The starting design is a 126-residue nanobody that sits across the strands and adjoining loops of its target, the Ig-like V-type domain of marmoset (Callithrix jacchus) myelin-oligodendrocyte glycoprotein.

Target sequence: QFRVIGPSHPIQALVGDAAELPCRISPGKNATGMEVGWYRSPFSRVVHLYRNGKDQDGEQAPEYRGRTELLKDDIGEGKVTLKIRNVRFPDEGGFTCFFRDHSYQEEAAMQLKVE

Starting design: EVQLVESGGGLVQPGGSLRLSCAASGFTINLDDEIHWVRRAPGKGEELVARLLIRLDLTYYADSVKGRFTISADISKNTAYLQMNSLRVEDTAVYYCAREGEDYYYSPGEINADHWGQGTLVTVSS

Structure prediction before any mutation:
């Protein structure tokens, strides 16, 4: 029903700065009622989870607590951006964002480089 | 000591159903695990059929099985499952259950597994 689209090239961030990881659905539609999140594998490390209209911290991996914010200005068009503050070298590598609408879900992988 | 044992394979007619089981021993399946079902058809390479991220209940299915197969896990029974419905001749293969590997992957269709069971044969024919 929709595809999830992430950045076409690695995102660059300096240690200590913030990184912004955009993610959107195509075709665009209101995602306010969807489940949206980012995770890392292995071990299903939840970076940020938005569910039931709210950001959820109960499943968030401890290393991300207090460091993430979902930018929702364009969520009505199916676009979100995850902000990760105080980036560290272990944050480098793969992230996966996903959108879930009832039983339908899709995801996209992306890369963060930390320097 | 660590083992994954697949079962539930067999001969079935097109349109039929089978439920494969993957019993873990020597370790406990938990919320942080990813479970993969991989199949190998004669003369072909390995295909990731389904993947489950247990904590988030996120699933991946190959296009060839989407809508027909369902992956699940029952932590209390230390077992993962693959429900296969509307089977086709093309689904004939040895099916392997695998748990996630340590190598990082970044594509939904990639195999990320480093512990494999012995496999269970599924044959779909008239």
């Amino acid at each position: 029903q929709f595809r999830v689209i992430g950045p076409s090239h690695p995102i660059q961030a300096l240690v200590g700065d913030a990184a912004e990881l955009p993610c959107r659905i195509s075709p665009g539609k209101n995602a306010t009622g969807m489940e949206v999140g980012w995770y890392r594998s292995p071990f299903s490390r939840v970076v940020h989870l938005y569910r039931n209209g709210k950001d959820q911290d109960g499943e968030q991996a401890p290393e991300y607590r207090g460091r993430t914010e979902l930018l929702k200005d364009d969520i009505g068009e199916g676009k979100v951006t995850l902000k990760i503050r105080n980036v560290r070298f272990p944050d480098e590598g793969g992230f996966t964002c996903f959108f879930r609408d009832h039983s339908y879900q899709e995801e996209a992988a992306m890369q963060l480089k930390v320097e | 000591e660590v083992q994954l044992v697949e079962s539930g394979g067999g001969l079935v007619q097109p349109g039929g159903s089978l439920r494969l089981s993957c019993a873990a021993s020597g370790f406990t399946i938990n919320l942080d695990d990813e479970i993969h079902w991989v199949r190998r058809a004669p003369g072909k390479g390995e295909e990731l059929v389904a993947r489950l991220l247990i904590r988030l209940d996120l699933t991946y299915y190959a296009d060839s099985v989407k809508g027909r197969f369902t992956i699940s896990a029952d932590i209390s029974k230390n077992t993962a499952y693959l429900q296969m419905n509307s089977l086709r001749v093309e689904d004939t293969a040895v099916y392997y259950c695998a748990r996630e590997g340590e190598d990082y992957y970044y594509s939904p269709g990639e195999i990320n597994a480093d512990h494999w069971g012995q496999g269970t044969l599924v044959t779909v024919s008239s």

Numbering runs sequentially along each chain, not by an antibody scheme. In the binder's CDR2, L53, L56 and L58 gather around target Y39, while R51 and R55 form salt bridges with target E107 and E59. CDR1 and CDR3 meet the target loop from S41 to F43, and CDR3 also reaches target G94. All structures here are predicted, and every binding outcome is computed from their interfaces rather than measured.

Trial 1 makes the changes R51L/Y106S. Binder R51 pairs with target E107, while Y106 only grazes target A109 and Q111. In predicted binding, the result is a large loss relative to the start. The variant has no reliable placement, so its contacts cannot be read. Losing the charge pair is a plausible cause, though Y106S may contribute.

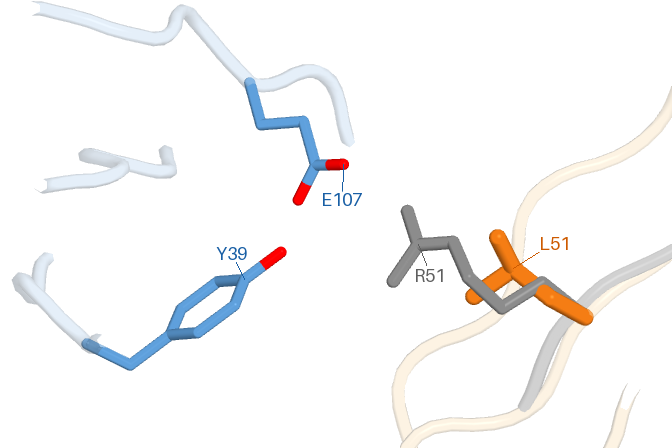
R51L laid onto the earlier design's pose, with the old side chain gray, the new one orange, and target Y39 and E107 blue. Only one of the repeated predictions is pictured each time, with dashes for its possible hydrogen bonds; the text follows the consensus of the predictions, so the two can differ.

Trial 2 tries Y104D/S107E. Binder Y104 lies against target G94 and hydrogen-bonds to its backbone, and S107 brushes target A109. This variant is predicted to bind much more strongly, and it becomes the working design. D104 makes a backbone-to-backbone hydrogen bond with target G94, while the new glutamate stays peripheral. Binder E100 gains a hydrogen bond to target S41, and Y105 settles against target Q111. Aspartate may seat CDR3 better, but neither change is tested alone.

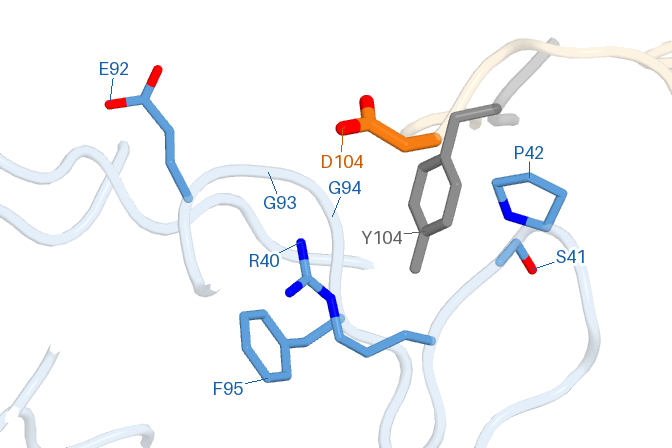
Y104D beside target R40 to P42 and E92 to F95.

Trial 3 introduces T59N/D104L, at binder residues whose backbones bond to target Q105 and G94, respectively. Carrying these changes, the binder is predicted to be greatly impaired relative to the working design. Both backbone bonds survive and L104 meets target P42, but binder E100 loses its bond to target S41, and binder P108 leaves target E107. Leucine may displace CDR3, although T59N could share the blame.

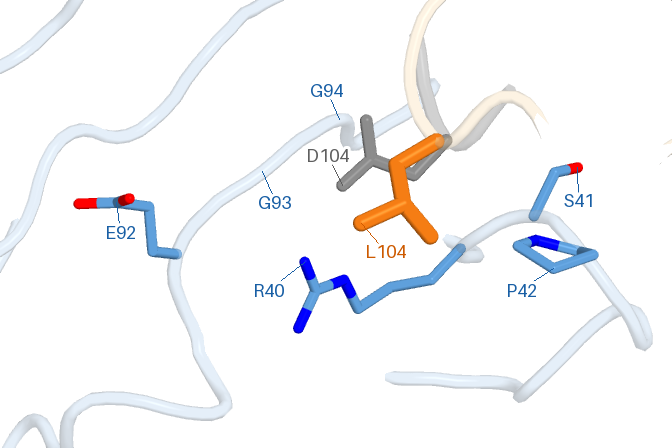
D104L with target R40 to P42 and E92 to G94.

Trial 4 is D103N, at a binder residue on the fringe of target S41 and P42. Computed binding comes out about level with the working design, which is kept. Asparagine is just as peripheral, suggesting that the charge matters little here. Elsewhere, binder D32 gains contact with target F43, and D104 loses its bond to target G94.

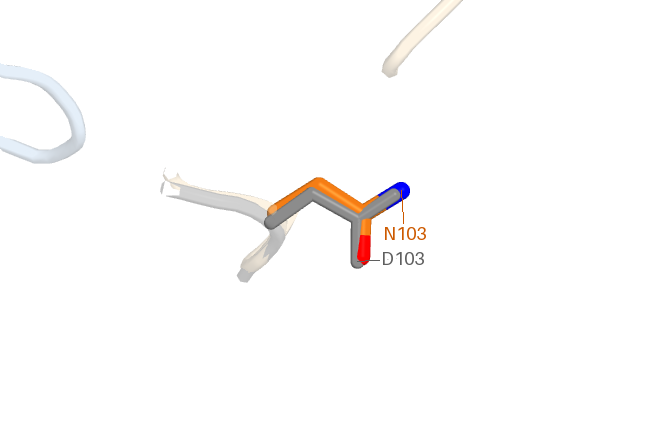
D103N, with no target residue near enough to draw.

Trial 5 combines L53V/D103E. Binder L53 rests on target Y39 and S44, while D103 skims target S41 and P42. The variant is predicted to bind more strongly, and both changes are carried forward. V53 keeps only target Y39, E103 remains marginal, and binder D32 gains contact with target F43. Yet binder R55 loses its salt bridge to target E59, and L56 leaves target V46, so the contacts do not readily explain the gain.

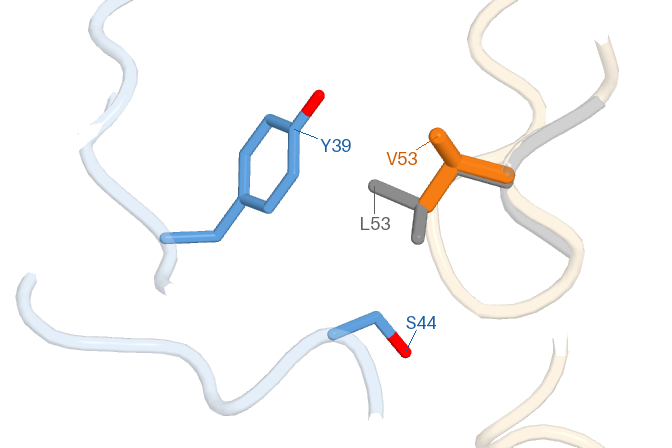
L53V next to target Y39 and S44.

Trial 6 makes E100Q/Y105I. Binder E100 hydrogen-bonds to target S41 and lies against P42, and Y105 spans target G94, A109, M110 and Q111. With this pair, the binder is impaired in modelled binding. Q100 loses the hydrogen bond, I105 no longer covers target A109, and a salt bridge from binder K66 to target E106 disappears. A carboxylate may accept the serine's hydrogen bond better, and a ring may cover the strand better, but the effects cannot be separated.

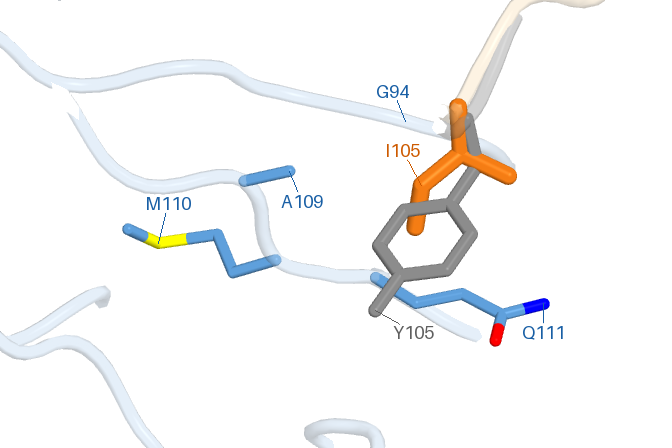
Y105I with target G94, A109, M110 and Q111.

Trial 7 tests D32Y/R51Y. Binder D32 contacts target F43 and bonds through its backbone to target S44, while R51 pairs with target E107. The prediction for binding is a large loss against the working design. Y32 still meets target F43 but lacks the backbone bond, and Y51 offers target E107 a hydrogen bond. A neutral hydroxyl is probably a poor substitute for arginine's charge, though either change could be costly.

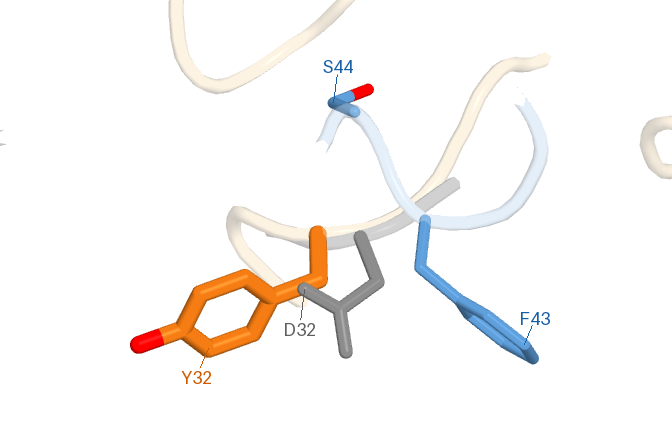
D32Y beside target F43 and S44.

Trial 8 brings in R55Y/Y105N. Binder R55 now hydrogen-bonds to the backbone of target S44, and Y105 covers target G94 and A109 to Q111. This variant is expected to bind far less strongly. No dependable arrangement of the complex emerges. A small, polar asparagine would likely give up the ring's broad contact, but removing the arginine may matter too.

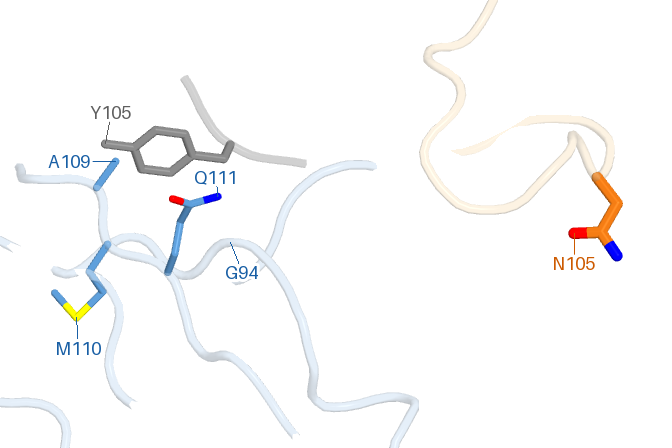
Y105N laid onto the earlier design's pose, with target G94 and A109 to Q111.

Trial 9 is D57A/Y105F. Binder D57 bonds through its backbone to target R100, and Y105 covers the same target patch as before. Carrying both, the binder is essentially unchanged in predicted binding, and the working design stays. A57 keeps the backbone bond and F105 keeps the whole patch. This suggests that the aspartate side chain and the tyrosine hydroxyl are both dispensable.

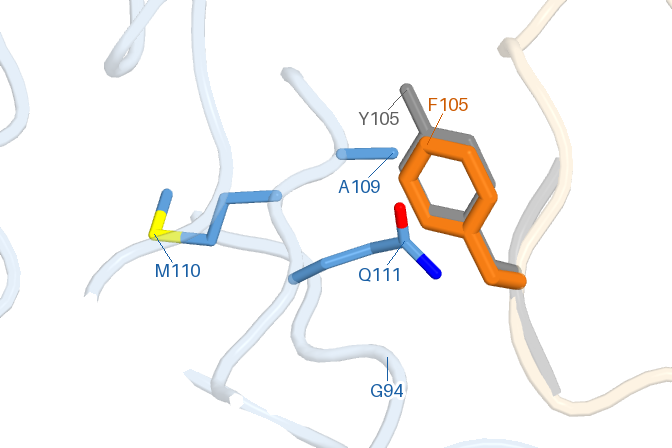
Y105F against target G94, A109, M110 and Q111.

Trial 10 pairs D104Q/Y106S. Binder D104 lightly touches target R40, S41 and E92 to G94, and Y106 grazes target S41 and A109. Modelled binding shows a large loss. Both new residues make only glancing contact, with Q104 no longer reaching target R40. Binder E100 loses its bond to target S41, and Y105 slips off target Q111. One or both of the old residues may help position their CDR3 neighbours.

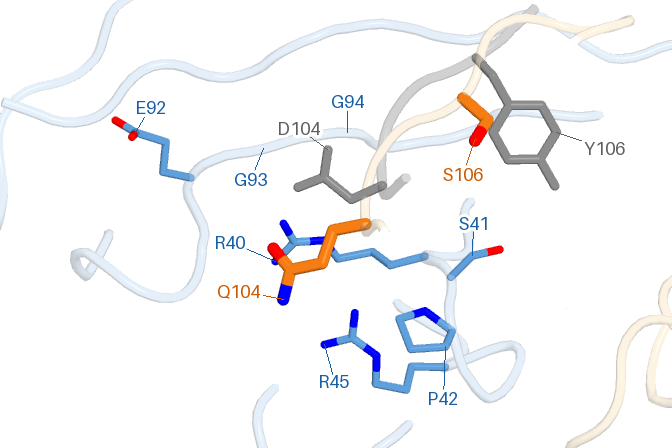
D104Q/Y106S with target R40 to P42, R45 and E92 to G94.

Trial 11 tries E103N, where the binder's glutamate just brushes target S41 and P42. The variant is predicted to bind about as strongly, and it is not taken forward. N103 makes the same faint contacts, again suggesting that this position does not need an acid.

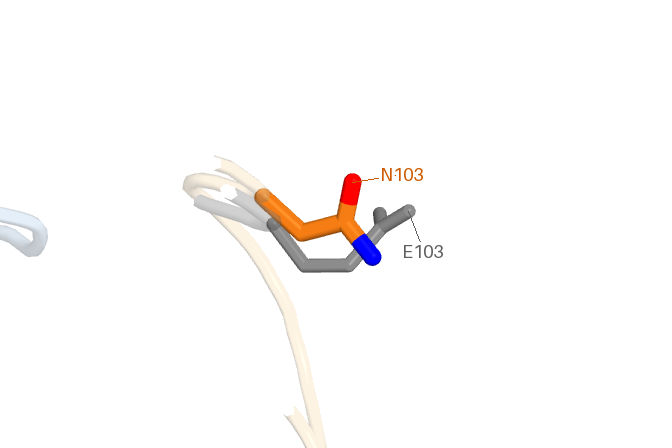
E103N, with no target residue within drawing distance.

Trial 12 makes D104P, replacing the binder aspartate that sits loosely by target R40, S41 and E92 to G94. With proline there, the binder is predicted to be severely impaired. P104 only grazes target S41 and P42, and although binder Y106 now leans on target S41, E100 loses its bond to that serine. Leucine, glutamine and proline at 104 all accompany the loss of this bond, and the tyrosine-bearing start lacks it too. A short acid near target R40 may hold the loop in register.

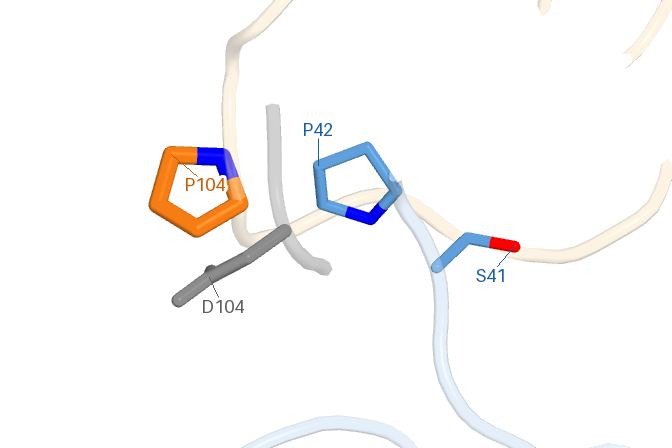
D104P, with the old binder laid onto the new pose, beside target S41 and P42.

Trial 13 introduces D33T, at a CDR1 residue with no consistent target contact. In computed binding the result is a gain, and this becomes the working design. T33 has no lasting contact either, but binder R55 now lies against target S44. The effect is presumably indirect, perhaps through loop shape or local charge.

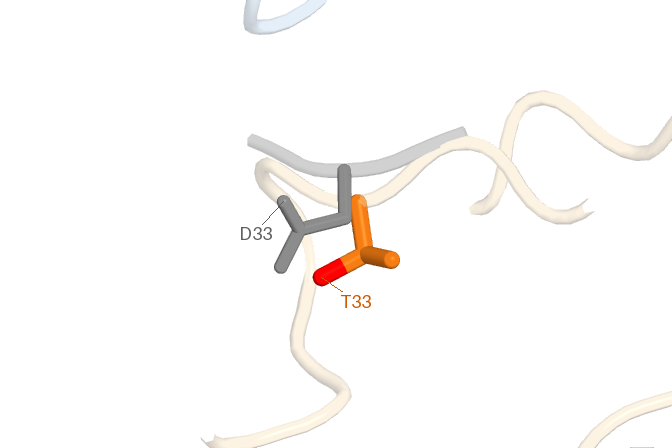
D33T, with no target residue close enough to show.

Trial 14 tests R51S/L56V. Binder R51 pairs with target E107, while L56 rests on target Y39 and F98 and bonds through its backbone to target R100. The variant is expected to bind much less strongly. Its position on the target is too uncertain to interpret. Serine cannot form the salt bridge, and valine may fall short of the aromatic rings. Every variant lacking R51 fares badly, though each carries a second change.

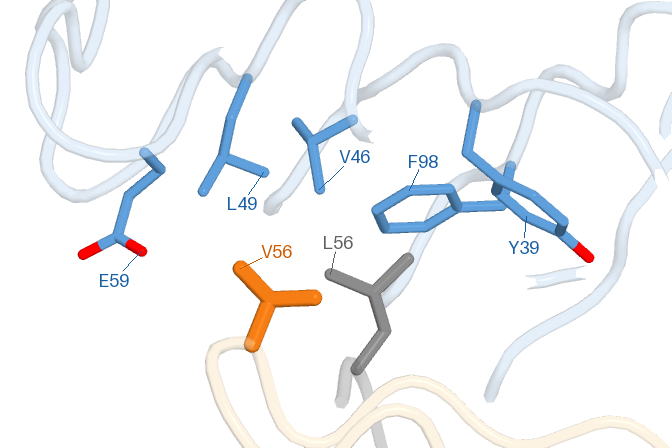
L56V among target Y39, V46, L49, E59 and F98.

Trial 15 is E100F. Binder E100 lies against target P42 and hydrogen-bonds to target S41 and the F43 backbone. Carrying phenylalanine, the binder is impaired in predicted binding. The ring contacts target S41 and P42 but makes neither hydrogen bond. Packing apparently cannot replace those polar interactions, even with a new bond from binder E34 to the backbone of target S44.

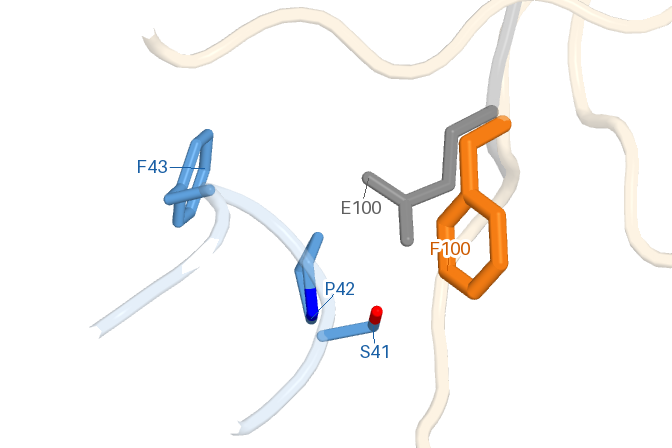
E100F with target S41, P42 and F43.

The best design overall is that of trial 13, which carries D33T/L53V/D103E/Y104D/S107E. It is predicted to bind far better than the start, with a confidently modelled interface.

Final design: EVQLVESGGGLVQPGGSLRLSCAASGFTINLDTEIHWVRRAPGKGEELVARLVIRLDLTYYADSVKGRFTISADISKNTAYLQMNSLRVEDTAVYYCAREGEEDYYEPGEINADHWGQGTLVTVSS

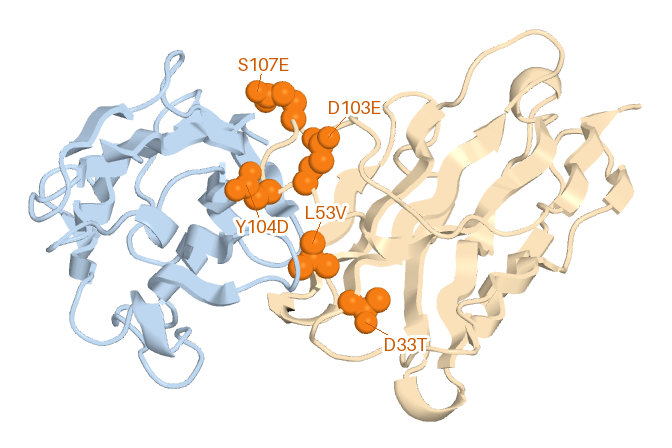
The whole final complex, with the target pale blue, the binder pale orange and side chains that differ from the start as orange spheres.

Against this target, the predictions favor aliphatic side chains at binder 53, 56 and 58 over the aromatic patch of target Y39 and F98, flanked by backbone bonds from binder 56, 57 and 59 to target R100 and Q105. They favor positive charge opposite the target's acids, with binder R51 meeting target E107 and framework K66 meeting target E106. Binder D32 and R55 hold the target loop at F43 and S44.

In CDR3, they favor glutamate at 100 to hydrogen-bond with the target's S41 loop, aspartate at 104, which forms a salt bridge with target R40 in the final model, and an aromatic ring at 105 across target G94 and A109 to Q111. Threonine is preferred to aspartate at binder 33, while 57 and 103 tolerate the replacements tried. The changes to avoid are removing the binder's R51, neutralizing its E100 or D104, and giving up its ring at 105, bearing in mind that only positions 100 and 104 among these are tested alone.